The target is FlbT, a bacterial repressor of flagellar biogenesis. The site in question is a mostly helical surface that mixes hydrophobic side chains with polar and charged ones, and its partner here is a 63-residue minibinder with two helices joined by a loop.

Target sequence: MALKISLKPNERMIIGGAVIRNGGKASEFHVENKVPILREKDILGEQDATTPCRNLYLVIQLMYIDEVNLSTYNNTYWELVKALVDAAPSMTPTLDSISECIVGGNYYQALKLTRDLIDYEEELIRHAG

Starting binder sequence: SRRRRQERELFVLRLGLGFNRKLYRKQSREGGNKELAENAKKQIKELQKEIKEMEEEMKEDAQ

A model of the two together, with the target as the first chain:
């Protein structure tokens, strides 16, 4: 089944490991096979990875878009998970769910769950502040 | 307590061991990522060693 993609002028996306940037006009196209896709709104920049959960998002994002370096990313992922479980044990059930997605290769779903964890982290930080 | 911290650390190590065992099984199959499978195998070995060392430490502390 083909996926229809509409890009705004100058919008970026990641598709099949390629980072592309649209030209000066809106574009529309169909992606006819399954490849990793990440829309600009879902891309976390390195400069925004300022918290443990955001760093977790960043490494999972890399797993999704860069299959060549998966071993390195899996090692980094696990180190972040160990630190998170130690610092915030309440995150453990969600981290376990994220880990199951990663084992299954469902990186996009892992990113969605990690967004939920980031939201929870933000609540924890606001209550501590 | 010290024992509670050790129990938490041991739980985390076992979680990592389970993760890498599942990953190894999936990636060792035909069509899997062989480099990722070999890395998972290495991590299993390291985690088994760490778990054994932690279990011995906890046993000595209980005496």
């Amino acid at each position: 089944m083909a996926l229809k993609i509409s890009l705004k002028p100058n919008e970026r996306m990641i598709i099949g490991g390629a980072v592309i940037r649209n030209g000066g006009k809106a574009s529309e196209f169909h992606v006819e096979n399954k490849v990793p896709i990440l829309r600009e709104k879902d891309i976390l920049g390195e400069q925004d990875a300022t918290t443990p959960c955001r760093n977790l998002y960043l490494v999972i994002q890399l797993m999704y878009i860069d299959e060549v370096n998966l071993s390195t990313y899996n090692n980094t992922y696990w180190e972040l998970v160990k630190a998170l479980v130690d610092a915030a044990p309440s995150m453990t059930p969600t981290l376990d769910s994220i880990s199951e997605c990663i084992v299954g290769g469902n990186y996009y779903q892992a990113l969605k769950l990690t967004r939920d964890l980031i939201d929870y982290e933000e609540e924890l930080i606001r209550h501590a502040g | 307590s010290r024992r509670r911290r050790q129990e938490r650390e041991l739980f985390v190590l076992r979680l990592g061991l389970g993760f890498n065992r599942k990953l190894y099984r999936k990636q060792s199959r035909e069509g899997g990522n062989k480099e990722l499978a070999e890395n998972a195998k290495k991590q299993i070995k390291e985690l088994q060693k760490e778990i054994k060392e932690m279990e011995e430490e906890m046993k000595e502390d209980a005496q």

At the outset, the binder's first helix lays Phe11, Val12, Leu15 and Phe19 across a stretch of the target that includes Trp78, Val85, Thr92 and Val103. On either side, binder Arg8 and Lys22 form salt bridges with target Asp86 and Glu100. The second helix meets the target around Leu70, Ser71 and Asn75. All structures here are computed rather than measured, as is every judgment that a mutation strengthens, weakens or preserves binding.

The first design gives the binder alanine in place of Val12 and asparagine in place of Gln43, a pair that appears highly beneficial to predicted binding. On the first helix, Ala12 keeps valine's contacts with target Lys82 and Val85 using less bulk. On the second, Gln43 only grazes target Asn75, whereas the shorter amide of Asn43 forms a hydrogen bond with it. Either an easier fit or the new bond could be responsible, since neither mutation is tested alone. Both enter the working design, the best variant so far, on which each new design is built and against which it is judged.

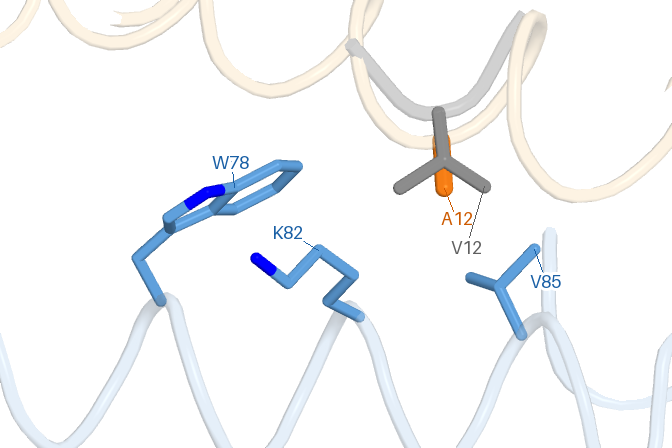
Alanine (orange, new) in place of binder Val12 (gray, old), with target Trp78, Lys82 and Val85 in blue. The close-ups each come from a single predicted structure, whose polar contacts are dashed; the text follows the consensus of the predictions, so the two can differ.

If glutamine is put in place of Glu35, the binder is predicted to bind the target less well. On the second helix, Glu35 skims target Ser71, while the neutral Gln35 makes a backbone hydrogen bond with it. That added bond does not explain the decline, and it shows that gaining a contact need not improve the whole complex. Glu35 stays.

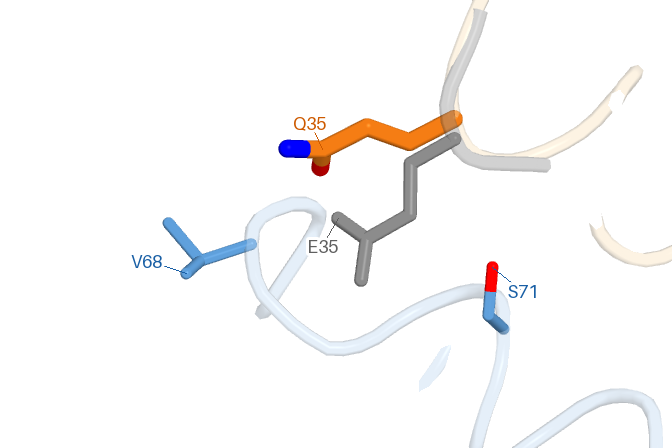
Glutamine in place of binder Glu35, with target Val68 and Ser71.

Phenylalanine in place of Gly16 likely disfavors complex formation, according to the prediction. Gly16 lies midway along the first helix, just within reach of target Trp78. With phenylalanine, the binder adopts a different pose, and the ring rests against target Leu62, Thr72, Tyr73 and Thr76. The original arrangement may have no good way to house so large a hydrophobic group, and the mutation is dropped.

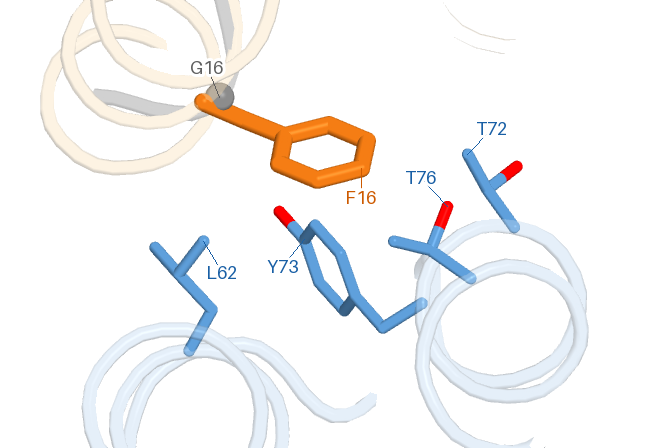
Phenylalanine in place of binder Gly16, with the old binder laid onto the new pose beside target Leu62, Thr72, Tyr73 and Thr76.

Histidine in place of Gly16 appears highly beneficial to modelled binding. Its ring settles against target Trp78, which glycine hardly reaches. Nearby, binder Phe19 gains contact with target Asn74 and Trp78 while leaving Tyr77, and binder Leu36 loses target Asn74. A moderately sized polar side chain plausibly fills the space beside the tryptophan without displacing the binder. His16 joins the working design.

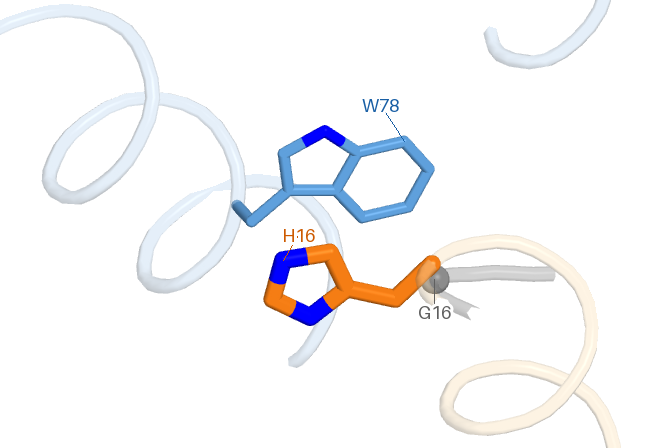
Histidine in place of binder Gly16, with target Trp78.

With isoleucine in place of Arg8 and aspartate in place of Glu9, the binder is expected to bind far worse. Early in the first helix, Arg8 forms a salt bridge with target Asp86, donates a hydrogen bond to its backbone and leans on target Pro89. Ile8 merely brushes target Val85 and Asp86. Glu9 lies against target Lys82 and pairs with its charge, but the shorter Asp9 ends up near the like charge of target Asp86. Losing these attractions and adding a repulsion probably explains the result, though the two mutations cannot be weighed separately. Neither is kept.

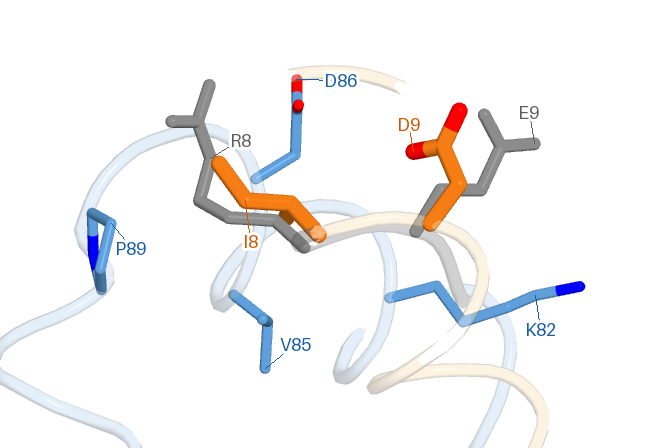
Isoleucine and aspartate in place of binder Arg8 and Glu9, with target Lys82, Val85, Asp86 and Pro89.

Aspartate in place of Lys22 is predicted to strongly disfavor complex formation. This first-helix lysine does two jobs, forming a salt bridge with target Glu100 and resting against target Val103. The variant cannot be placed reliably on the target, so its contacts are unknown. A short acid would presumably repel the glutamate and offer the valine little to touch. Lys22 remains.

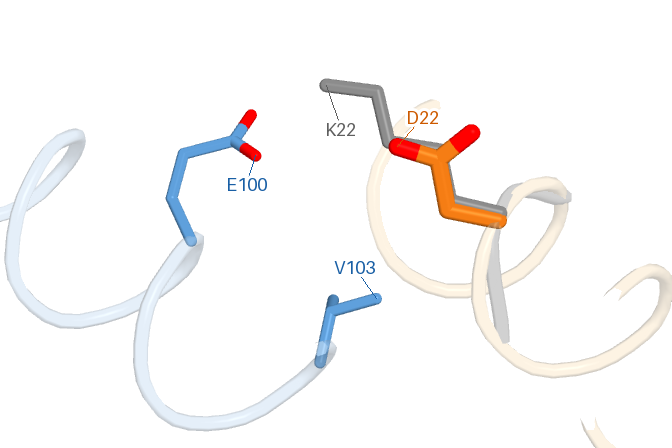
Aspartate in place of binder Lys22, laid onto the earlier design's pose, with target Glu100 and Val103.

Tyrosine in place of Glu35 appears detrimental to computed binding. The glutamate now has glancing contact with target Val68 and Ser71, and tyrosine, for all its surface, only grazes Ser71. Both glutamine and tyrosine remove a negative charge here, so the charge may matter, although the contacts do not show how. The working design keeps Glu35.

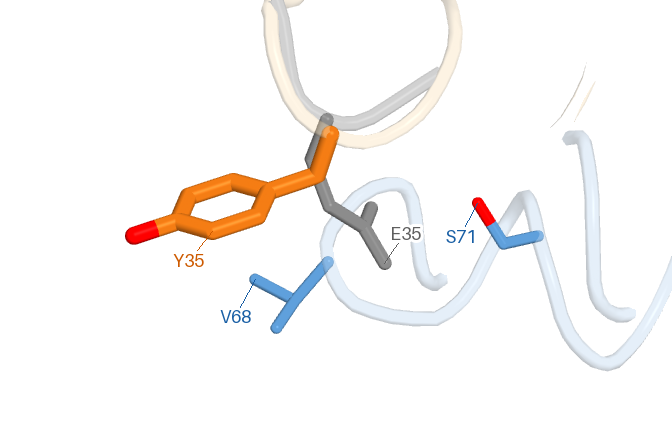
Tyrosine in place of binder Glu35, with target Val68 and Ser71.

If leucine stands in place of Asn33, the binder is predicted to bind much worse. Asn33 sits in the loop between the helices and scarcely meets target Leu70, yet the variant has no dependable modelled position on the target. So faint a contact cannot account for the loss. Asparagine often supports turns and helix ends, and it may be helping to shape the binder itself. It is retained.

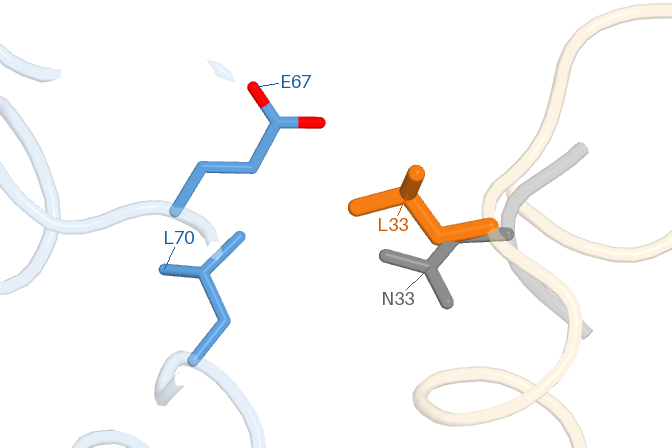
Leucine in place of binder Asn33, with target Glu67 and Leu70.

Glycine in place of Lys26 likely disfavors complex formation, by a wide predicted margin. Near the end of the first helix, Lys26 donates a hydrogen bond to the backbone of target Gly104. With glycine, the binder's placement becomes uncertain. Removing the side chain may release an anchor, and glycine's flexibility may also loosen the helix. Lys26 stays.

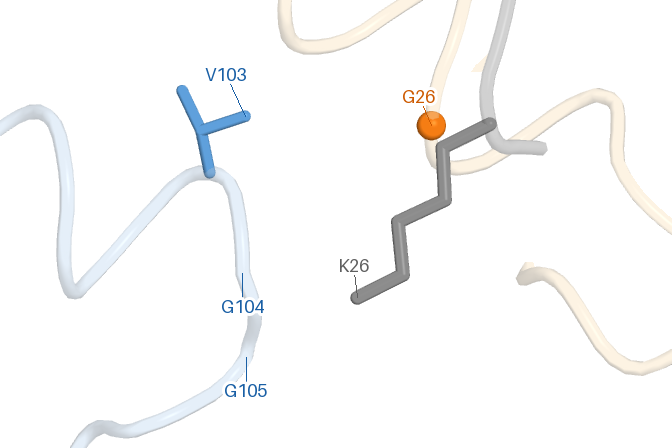
Glycine in place of binder Lys26, with target Val103, Gly104 and Gly105.

Alanine in place of His16 appears highly detrimental to predicted binding. Ala16 still touches target Trp78 and adds target Lys82, while binder Phe11, Ala12 and Leu36 pick up target Val85, Lys82 and Asn74, respectively. However, binder Leu15 comes away from target Trp78, and Leu36 from target Ser71. A methyl group seems too small to stand in for histidine, perhaps letting the binder settle into a poorer fit. His16 is kept.

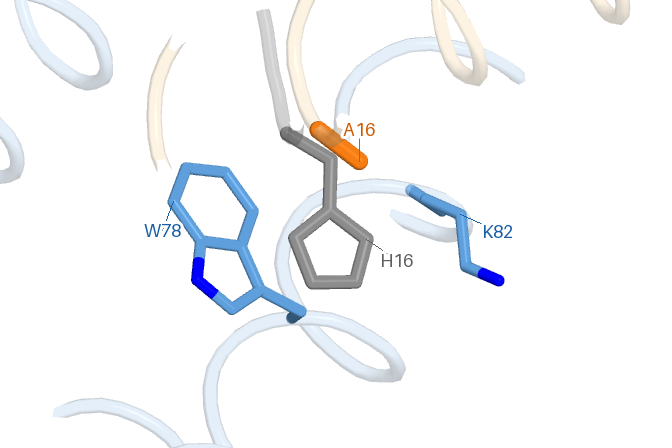
Alanine in place of binder His16, with target Trp78 and Lys82.

Given asparagine in place of Leu15 and arginine in place of Leu36, the binder is expected to bind far less well. Leu15 on the first helix covers target Trp78, and Leu36 on the second lies against target Leu70 and Ser71. The prediction yields no trustworthy arrangement for the variant. An amide and a charged group are probably poor substitutes at these largely nonpolar contacts, but either mutation could account for most of the loss. Both leucines remain.

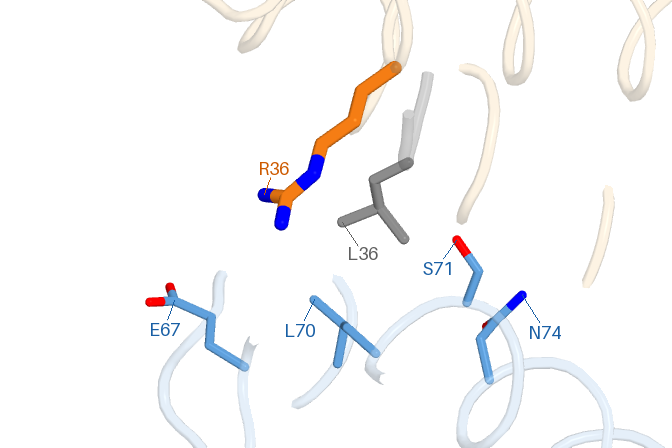
Arginine in place of binder Leu36, with target Glu67, Leu70, Ser71 and Asn74.

Isoleucine in place of Phe11 is predicted to favor complex formation. On the first helix, Phe11 presses against target Thr92, whereas Ile11 makes only light contact with target Val85 and Thr92. The gains lie elsewhere, as binder Ala12 meets target Lys82 and binder Leu15 meets target Asp96. Trimming one hydrophobic side chain may let its neighbors sit closer. Ile11 is carried into the working design.

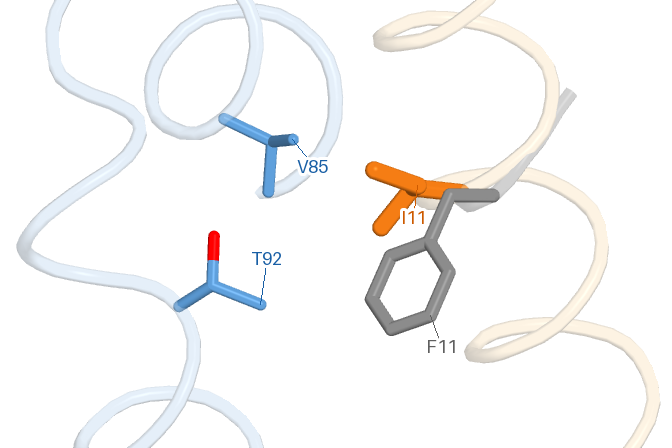
Isoleucine in place of binder Phe11, with target Val85 and Thr92.

Methionine in place of Lys22 appears very harmful to modelled binding. Met22 reaches both target Glu100 and Val103, but without a charge it cannot form lysine's salt bridge. Binder Ile11 gains target Val85, while binder Phe19 loses target Asn74 and binder Leu36 loses target Leu70 and Ser71. Together with the aspartate design, this suggests that length alone is insufficient and the positive charge matters. Lys22 is retained.

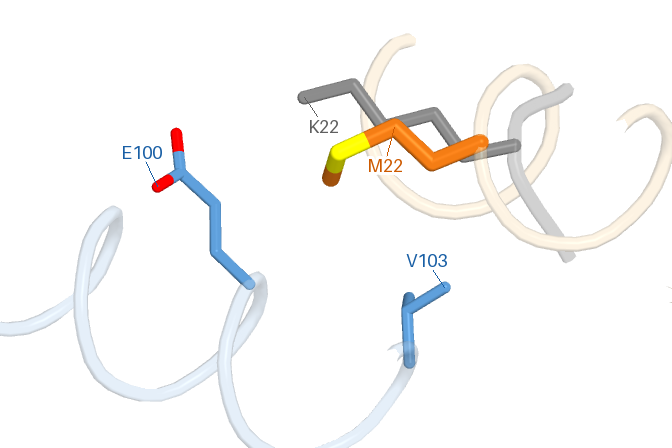
Methionine in place of binder Lys22, with target Glu100 and Val103.

With glutamate in place of Gln48, the binder is predicted to bind about equally well. Neither residue at this second-helix position makes lasting contact with the target, which probably explains why the added charge matters so little. The working design is unchanged.

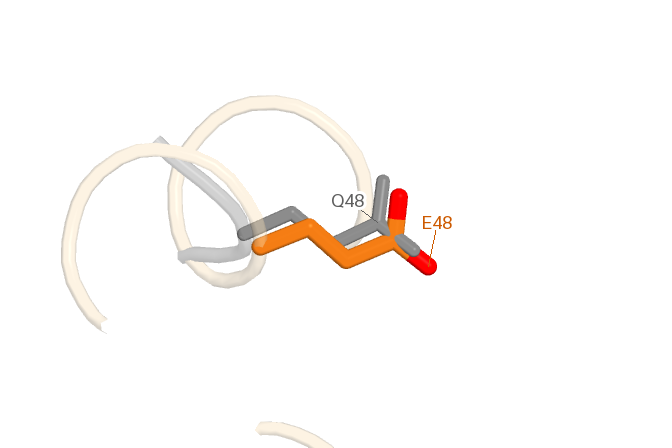
Glutamate in place of binder Gln48, with no target residue close enough to be drawn.

Methionine in place of Phe19 is expected to heavily disfavor complex formation. From the first helix, Phe19 nestles among target Asn74, Trp78, Ser99, Ile102 and Val103. No reliable bound structure emerges for the variant. Methionine is also hydrophobic, but its slim, flexible chain presumably cannot fill this space as a broad, rigid ring does. Phe19 stays.

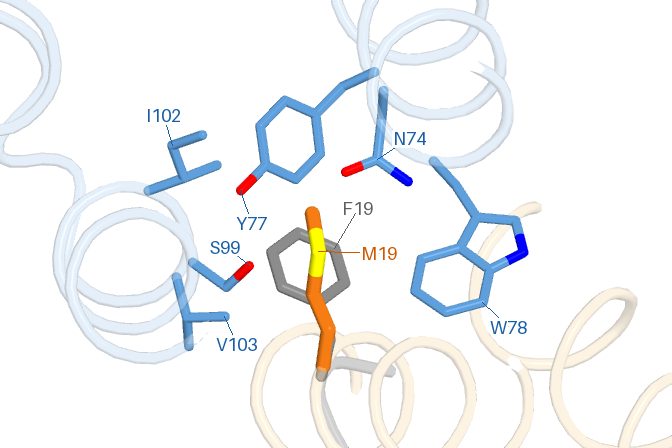
Methionine in place of binder Phe19, with target Asn74, Tyr77, Trp78, Ser99, Ile102 and Val103.

Glutamate in place of His16 appears largely inconsequential for predicted binding. Glu16 lies against target Trp78, as histidine does. An aromatic ring therefore seems unnecessary here, and what the two residues share, moderate reach and a polar end, may be what counts. With no clear gain, the working design keeps His16.

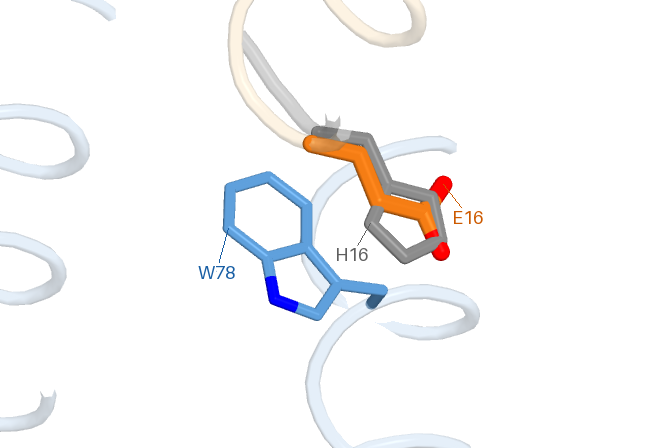
Glutamate in place of binder His16, with target Trp78.

If alanine is put in place of Asn39, the binder is expected to bind about as well as before. Asn39 on the second helix rests against target Ser71, which the smaller alanine only skims. That contact apparently contributes little, or alanine's preference for helices offsets its weakening. Asn39 remains.

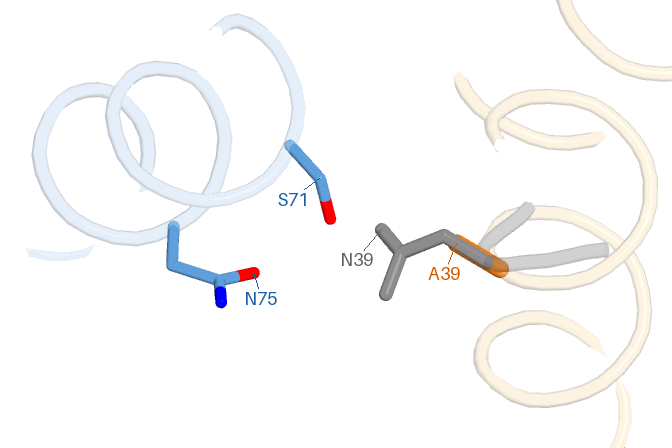
Alanine in place of binder Asn39, with target Ser71 and Asn75.

Tryptophan in place of His16 likely disfavors complex formation, and the computed loss is large. Where histidine meets target Trp78, the bigger ring spreads over target Asn74, Tyr77 and Trp78. Binder Ile11 gains target Val85 and binder Leu13 gains target Trp78, but binder Leu15 and Phe19 both lose their hold on Trp78. The bulky side chain seems to win its contacts at the expense of more useful ones, in keeping with the phenylalanine design. The mutation is dropped.

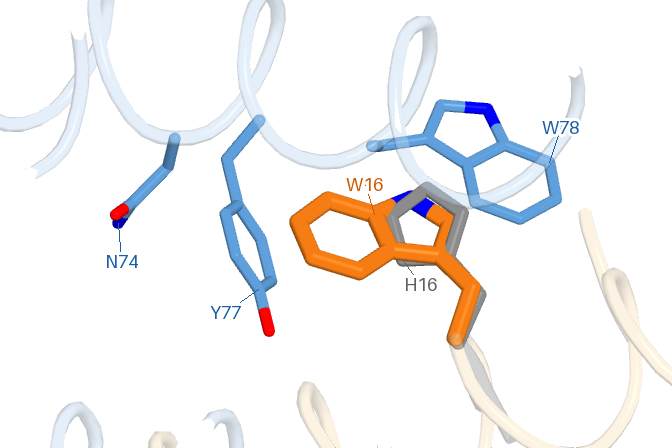
Tryptophan in place of binder His16, with target Asn74, Tyr77 and Trp78.

The best design overall carries isoleucine in place of Phe11, alanine in place of Val12, histidine in place of Gly16 and asparagine in place of Gln43. It is predicted to bind far better than the starting binder, and its interface is modelled with confidence.

Final binder sequence: SRRRRQERELIALRLHLGFNRKLYRKQSREGGNKELAENAKKNIKELQKEIKEMEEEMKEDAQ

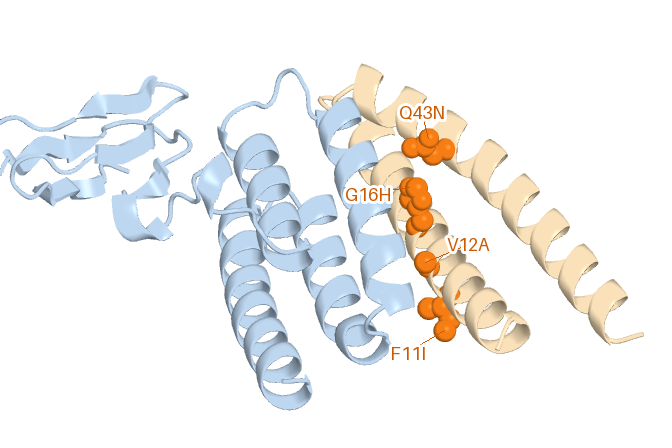
The whole final complex, with the target in pale blue, the binder in pale orange and the side chains that differ from the start as orange spheres.

Against FlbT, the predictions favor a first helix with a hydrophobic center and complementary charges on either side. At the center, binder Phe19 supplies an aromatic ring among target Trp78, Ile102 and Val103, and binder Leu15 covers target Trp78 and Asp96. On the flanks, binder Lys22 pairs with target Glu100, while binder Arg8 and Glu9, tested only together, pair with target Asp86 and Lys82. Binder Lys26 reaches target Gly104, and on the second helix Leu36, tested only alongside Leu15, meets target Leu70 and Ser71.

Side chains of measured size also fare best in the predictions. Binder position 16 suits a medium-sized polar residue, histidine or glutamate, against target Trp78, and position 11 prefers isoleucine to phenylalanine. Binder Ala12 and Asn43 are favored as a pair, although the hydrogen bond from Asn43 is not among the final design's main contacts. Binder Asn33 and Glu35 are best retained despite their faint contacts, whereas positions 39 and 48 tolerate the mutations tried. The predictions argue against removing or reversing the paired charges, making both interface leucines polar, giving up the ring at position 19, putting glycine at position 26, or choosing either a tiny residue or a bulky aromatic one at position 16.